The target is small ribosomal subunit protein bS6 from Alphaproteobacteria: MPLYEHVLIARQDLSNAQAESLVEHFGTVLSDNGGTLVDSEYWGVKTMAYKIKKNRKGHYAMMRTDAPAPAVQEMERLMRLHDDVMRVMTIKVDAHEDGPSVQMQKRDERRERR

The starting binder is a nanobody (VHH): QVQLVETGGGLVQPGGSLRLSCTASGFFFEYSSMNWVRQAPGKGLEWLSGISGSAKYIYYADSVKGRFTISRDNAKNTLYLQMNSLQPDDTAVYFCAKPKGFRFKDAFTLESLAYWGQGTQVTVSS

Computed backbone of the complex, before any changes:
């Protein structure tokens, strides 16, 4: 089946546990439609690229998926309708990398600086 | 902040029944898998049962299958465990618990559980 990576941006005023719940929910949506959530990562609260309302931030999470396109389309449709989801980006990939993404490696470097 | 609070424990005679409740807050309860775990005196943790957010998937350990029923009321943010045909070896502290939703695939194992309640005591004694 095709492989994808998704970045989900959720409203800043959620807690980390609420952001976790959103990723779990959309993983279930994918599974109900014949796909699989292979892995996910939390990248933290980050500033969004656009400035419609100054200093906009959100919870960034990444999802690695293995799913037919219709399953991804349904998940994305529901994400776009969800009040707490601000944006989703999806790219098709040839393979999923094992282990932490570059974003997680950058987080680990900052923590090690102490 | 995730909070899980168990209630409904107590003393019951063998063959009796109890219904445990777990009230949840600090996360989207309806999106999260939930689990019951117990710890008998002087023993390790034993996973008992798990239920998905929508209650579509429900699992039981062999030791409780047919006697215990897990359920949830998402409108009340509450998880339940109906325990029937209780025996003395069911005596334990009972915990509700939930997994982290990031980087962990199996929500229904002891290893996945990251958030725990304080537990409620169940004592089965003649």
């Amino acid at each position: 089946m095709p492989l994808y990576e998704h970045v989900l941006i959720a409203r800043q005023d959620l807690s980390n546990a609420q952001a976790e719940s959103l990723v779990e929910h959309f993983g279930t949506v994918l599974s109900d439609n014949g796909g699989t959530l292979v892995d996910s990562e939390y990248w933290g609260v980050k500033t969004m690229a656009y400035k419609i309302k100054k200093n906009r931030k959100g919870h960034y999470a990444m999802m690695r998926t293995d799913a037919p396109a219709p399953a991804v389309q349904e998940m994305e449709r529901l994400m776009r309708l969800h009040d707490d989801v601000m944006r989703v980006m999806t790219i098709k990939v040839d393979a999923h990398e094992d282990g932490p993404s570059v974003q997680m490696q950058k987080r680990d470097e900052r923590r090690e600086r102490r | 902040q995730v909070q899980l609070v168990e209630t409904g424990g107590g003393l019951v005679q063998p063959g009796g029944s109890l219904r445990l409740s777990c009230t949840a807050s600090g996360f989207f309860f309806e999106y999260s898998s939930m689990n019951w775990v117990r710890q008998a005196p002087g023993k390790g943790l034993e996973w008992l049962s798990g239920i998905s957010g929508s209650a579509k998937y429900i699992y039981y350990a062999d030791s409780v299958k047919g006697r215990f029923t897990i359920s949830r009321d998402n409108a009340k943010n509450t998880l339940y465990l109906q325990m029937n045909s209780l025996q003395p070896d069911d005596t334990a502290v009972y915990f509700c618990a939930k997994p982290k939703g990031f980087r962990f695939k199996d929500a229904f194992t002891l290893e996945s559980l990251a958030y725990w309640g304080q537990g409620t005591q169940v004592t089965v004694s003649s």

The site spans a helical face and neighbouring strands of the target. Binder CDR1 lies along target Leu14 to His25 and reaches His82, while CDR2 meets target Asp32. CDR3 bridges target Glu20 and Val23 in the helix and strand residues Val38 to Tyr42. Numbering is sequential along each chain, not by an antibody scheme. All structures and binding outcomes here are computed, and none is measured. Each candidate is built from and compared with the reference, the best design so far.

## Candidate 1: Y31F and K105Q

Binder Tyr31 in CDR1 rests against target Ser21, Leu22, His25 and His82, hydrogen-bonding to the last, while Lys105 in CDR3 touches target Val38. With both swapped, predicted binding is much weaker. No reliable pose emerges. Losing the tyrosine hydroxyl may matter, but neither swap is isolated.

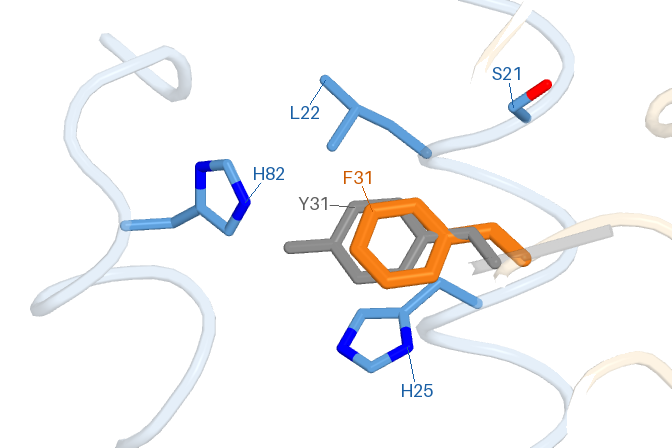
Y31F, with the old side chain gray, the new one orange, and target Ser21, Leu22, His25 and His82 blue. These views use one predicted model apiece and draw its polar contacts as dashes; the discussion ignores those that don't recur across predictions.

## Candidate 2: F102N

Binder Phe102 in CDR3 contacts target Glu20, Val23, Glu41, Tyr42 and Ala61. Asparagine leaves predicted binding about the same, and is not kept. The pose shifts: Asn102 forms a backbone hydrogen bond with target Ser40, and binder Arg103 and Phe104 reach target Asp39 and Ser31, respectively. These gains may offset the lost ring.

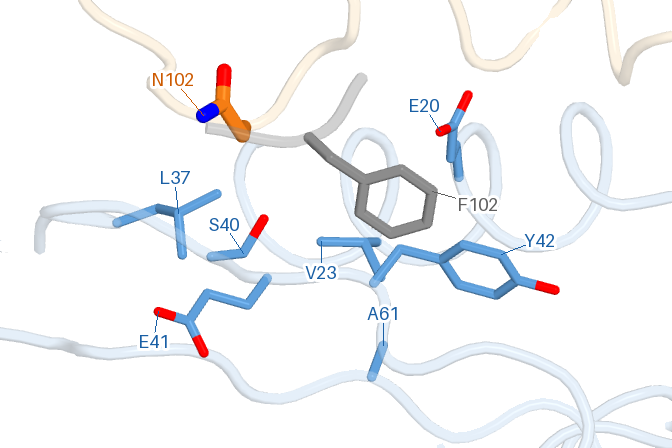
F102N near target Glu20, Val23, Ser40, Glu41 and Tyr42.

## Candidate 3: F102V

Valine replaces the same binder ring between the target's helix and strands. Predicted binding is stronger, and this candidate becomes the reference. Val102 gives up target Ala61, retains the other four partners and adds Ser40. A compact nonpolar side chain probably fits this space more comfortably.

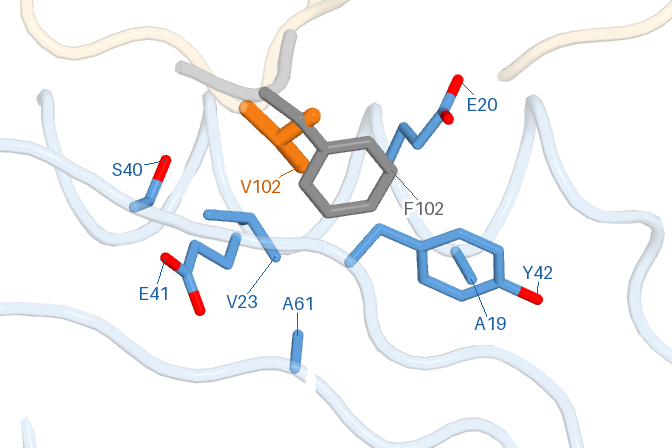
F102V among target Glu20, Val23, Ser40, Tyr42 and Ala61.

## Candidate 4: K105R

In the new reference, binder Lys105 has no persistent target contact. Swapping it makes no appreciable difference to predicted binding, so lysine stays. Arginine also finds no lasting partner, which likely explains the result.

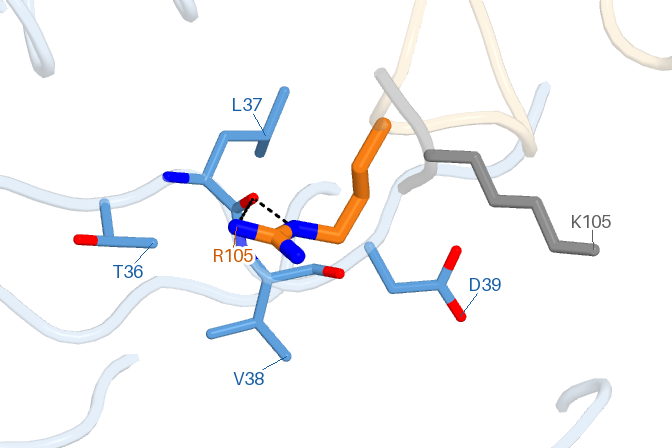
K105R beside target Thr36, Leu37, Val38 and Asp39.

## Candidate 5: F28H

Binder Phe28 in CDR1 nestles against target Leu14, Gln18, Ser21 and Leu22, with a backbone hydrogen bond to Ser21. Histidine makes predicted binding far weaker. The binder cannot be placed with confidence, and a smaller, polar ring may suit the two leucines poorly.

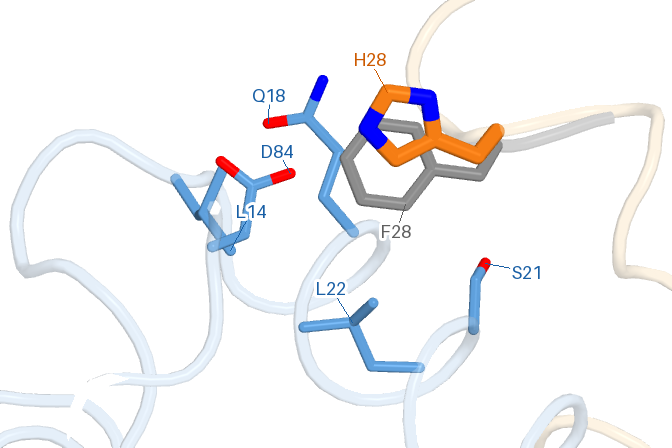
F28H laid onto the reference pose, with target Leu14, Gln18, Ser21 and Leu22.

## Candidate 6: S32N

Binder Ser32 in CDR1 only grazes target Glu24. Predicted binding is weaker with asparagine. The amide hydrogen-bonds to target Ser21 and Glu24, but binder Gly26 loses its backbone bond to target Ser15. Accommodating the longer side chain may unsettle the loop.

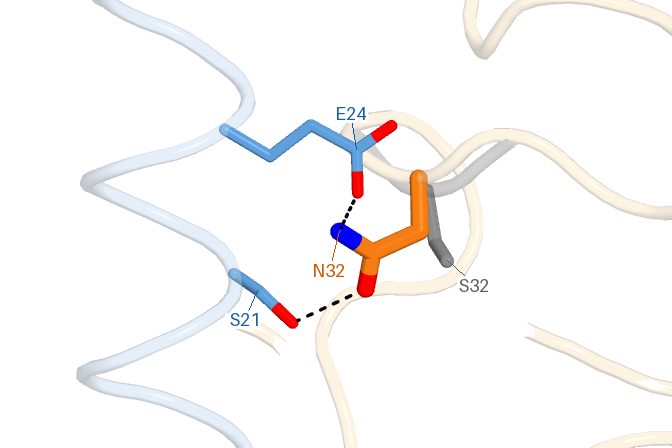
S32N next to target Ser21 and Glu24.

## Candidate 7: G101D

Binder Gly101 in CDR3 lightly brushes target Glu20, Val23, Glu24 and Ser40. The swap gives much weaker predicted binding. Asp101 keeps only a faint contact with Ser40, and binder Val102 loses target Tyr42. Added bulk and negative charge near two glutamates are plausible causes.

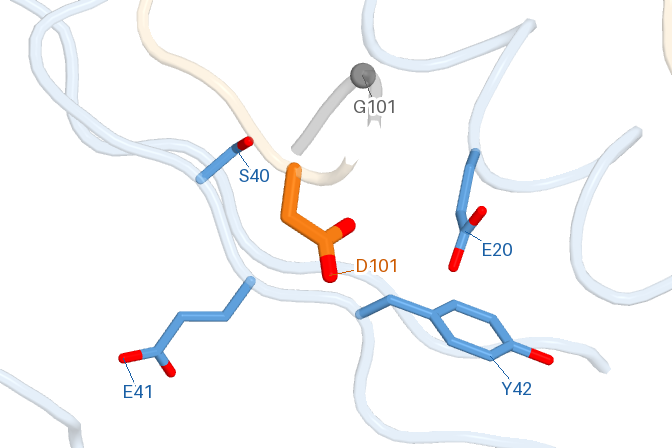
G101D with target Glu20, Ser40, Glu41 and Tyr42, the old binder laid onto the new pose.

## Candidate 8: S33H, K56R and V102Q

Binder Ser33 in CDR1 hydrogen-bonds to target Glu24 through both backbone and side chain, Lys56 in CDR2 forms a salt bridge with target Asp32, and Val102 sits between helix and strands. Together, the swaps weaken predicted binding. His33 touches Glu24 without either bond, while Arg56 preserves the bridge. Gln102 trades valine's packing for a backbone bond to target Ser40, and binder Arg103 loses one. Positions 33 and 102 are the likelier causes, though their effects cannot be separated.

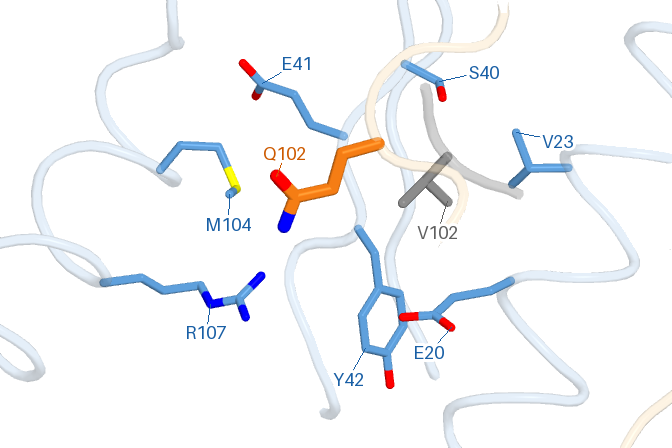
V102Q among target Glu20, Val23, Ser40, Glu41 and Tyr42.

## Candidate 9: F28T and F104P

Binder Phe28 covers target Leu14 and Leu22, whereas Phe104 in CDR3 has no stable partner. Predicted binding is far weaker for this pair. Thr28 merely skims target Ser21, and Pro104 meets target Leu37. Binder Val102 loses target Tyr42, and binder Arg103 loses a bond to target Ser40. Both the missing ring at 28 and a proline-constrained CDR3 could contribute.

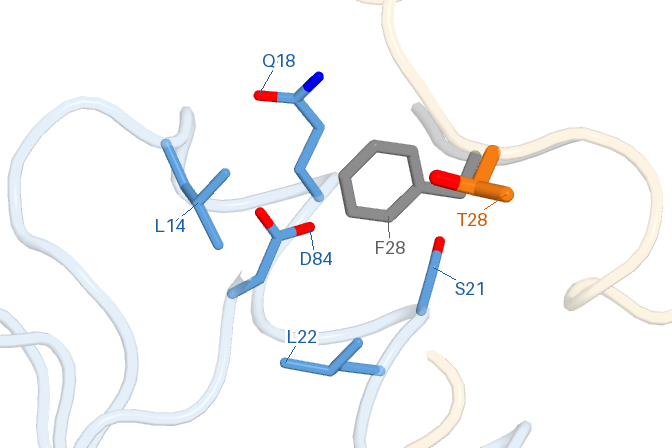
F28T facing target Leu14, Gln18, Ser21 and Leu22.

## Candidate 10: Y31N

Binder Tyr31 lies across target Ser21, Leu22 and His25 and hydrogen-bonds to His82. This swap alone weakens predicted binding sharply. There is no dependable pose to inspect, but asparagine is probably too short to supply both the packing and the bond.

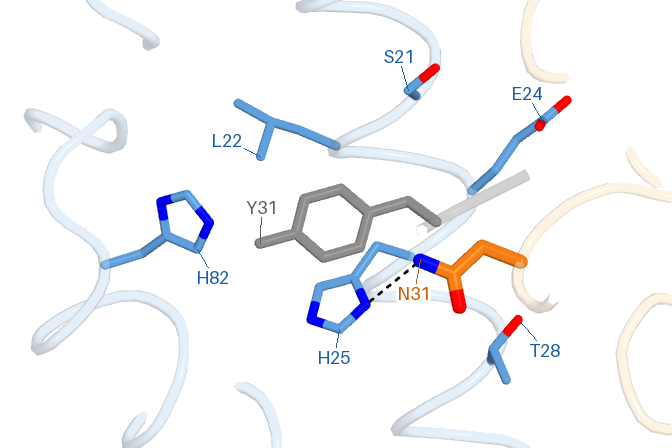
Y31N near target Ser21, Leu22, His25 and His82.

## Candidate 11: V102H

Binder Val102 contacts target Glu20, Val23, Ser40, Glu41 and Tyr42. With histidine, predicted binding is weaker. His102 retains only Ser40 and Glu41, gaining a backbone bond to Ser40 as binder Arg103 loses one. The polar ring seems less able to engage helix and strand together.

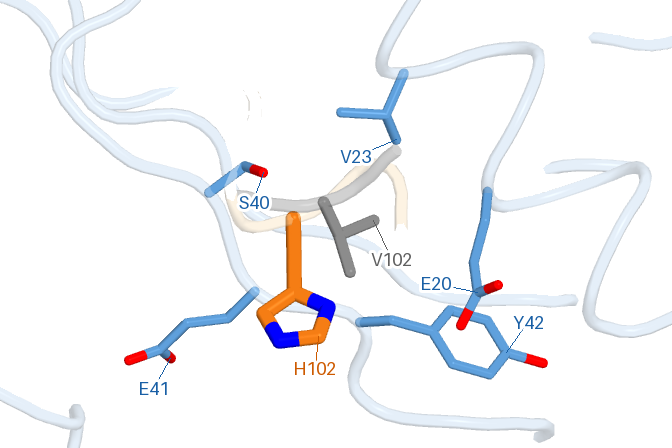
V102H with target Glu20, Val23, Ser40, Glu41 and Tyr42.

## Candidate 12: F28Y

This swap adds a hydroxyl to binder Phe28, which contacts target Leu14, Gln18, Ser21 and Leu22. Weaker predicted binding results. Tyr28 gains a hydrogen bond to target Asp84 but loses Leu14, suggesting that nonpolar packing matters more here than an extra polar contact.

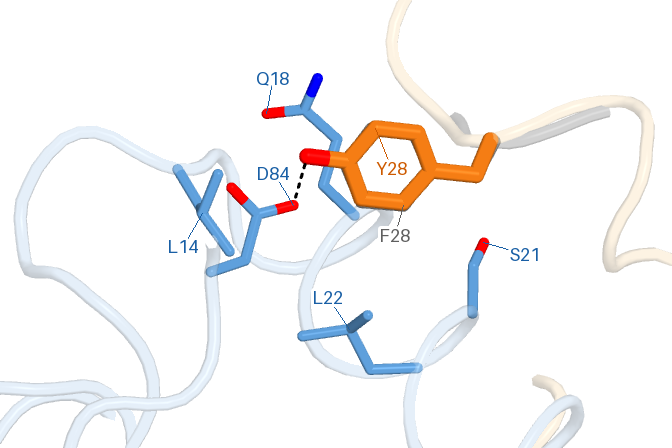
F28Y beside target Leu14, Leu22 and Asp84.

## Candidate 13: K56R

Binder Lys56 pairs with the negative charge of target Asp32. Predicted binding is essentially unchanged by arginine, and the reference stands. Arg56 makes the same salt bridge, so either positive side chain appears adequate.

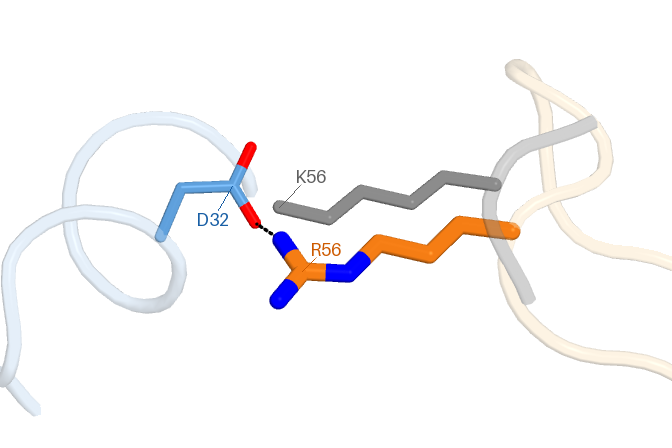
K56R opposite target Asp32.

## Candidate 14: G26S, S32Y and V102I

Binder Gly26 in CDR1 bonds through its backbone to target Ser15, Ser32 grazes target Glu24, and Val102 spans target Val23 and Tyr42. Enlarging all three leaves predicted binding much weaker. No trustworthy pose is found. Crowding is possible, but no single swap can be blamed.

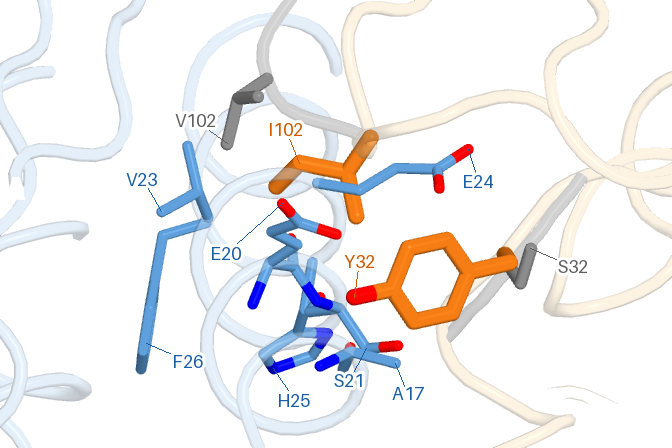
V102I and S32Y laid onto the reference pose, with target Glu20, Ser21, Val23 and Glu24.

## Candidate 15: S32T and K100R

Binder Ser32 sits at the edge of target Glu24, and Lys100 in CDR3 leans on target Glu20. The pair gives stronger predicted binding, and both swaps join F102V in the reference. Arg100 forms a salt bridge with Glu20, while Thr32 only brushes target Ser21 and Glu24. The bridge is a plausible explanation, although neither swap is tested alone.

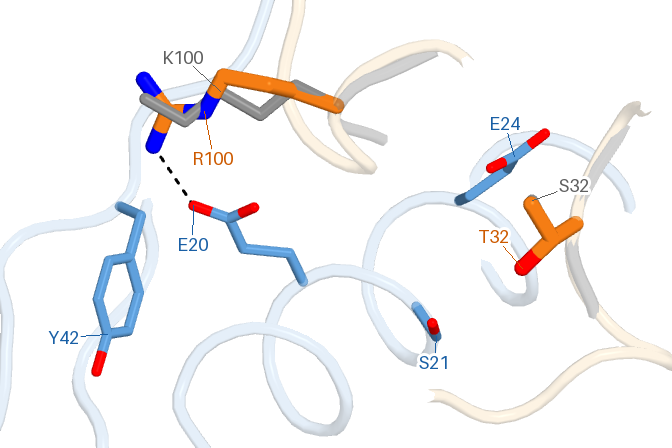
K100R and S32T with target Glu20, Ser21, Glu24 and Tyr42.

## Candidate 16: P99R, K105R and T109E

Binder Pro99, Lys105 and Thr109, all in CDR3, lack consistent target contacts. Predicted binding is stronger after the swaps, and all three are kept. Arg105 now lies against target Val38, Asp39 and Asp98, forms a salt bridge with Asp39 and bonds to the Glu97 backbone, despite the like charge of target Arg64 nearby. Binder Gly101 gains a backbone bond to target Glu20. Binder Arg99 and Glu109 find no steady target partner. Since K105R alone is neutral in candidate 4, these two swaps or those of candidate 15 may help position it.

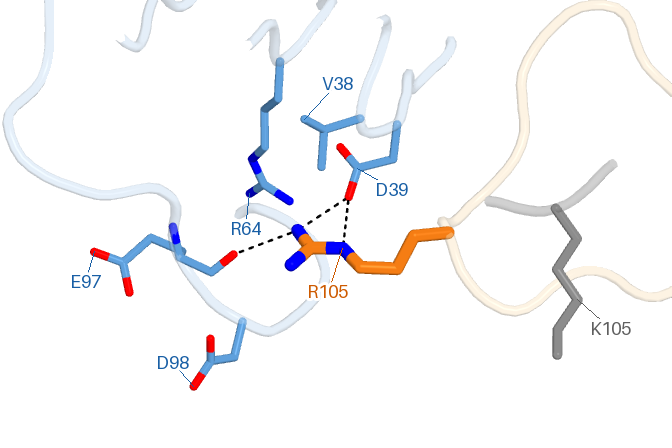
K105R with target Val38, Asp39, Arg64, Glu97 and Asp98, the old binder laid onto the new pose.

## Final design and target preferences

Candidate 16 is the best overall, with far stronger predicted binding than the start and a confidently modelled interface. It carries S32T, P99R, K100R, F102V, K105R and T109E: QVQLVETGGGLVQPGGSLRLSCTASGFFFEYTSMNWVRQAPGKGLEWLSGISGSAKYIYYADSVKGRFTISRDNAKNTLYLQMNSLQPDDTAVYFCAKRRGVRFRDAFELESLAYWGQGTQVTVSS

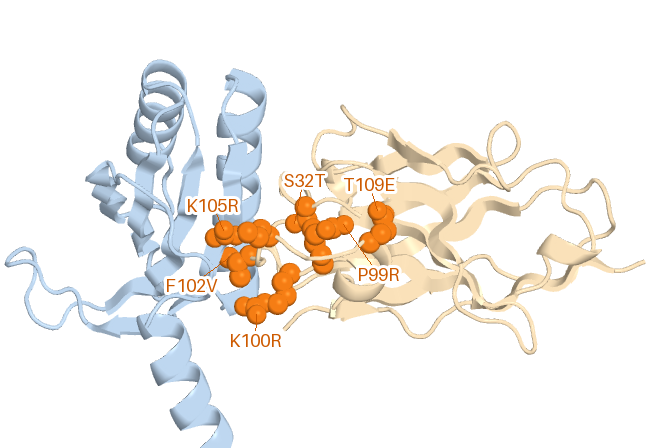
The final complex, with the target pale blue, the binder pale orange and side chains that differ from the start as orange spheres.

Along the target helix, the predictions favor binder Phe28 against the leucines, Tyr31 reaching target His82, and small residues at 32 and 33, with Ser33 bonding to target Glu24. In CDR3 they favor glycine at 101 and compact, nonpolar valine at 102, beside the backbone pairing of Arg103 with target Ser40. Positive side chains complement the acidic surface: lysine or arginine at 56 for target Asp32 and, in the combinations tested, arginines at 100 and 105 for target Glu20 and Asp39.

The predictions disfavor polar replacements for Phe28 or Val102, asparagine at 31 or 32, and aspartate at 101. In these models, a new hydrogen bond often fails to repay the contacts it displaces.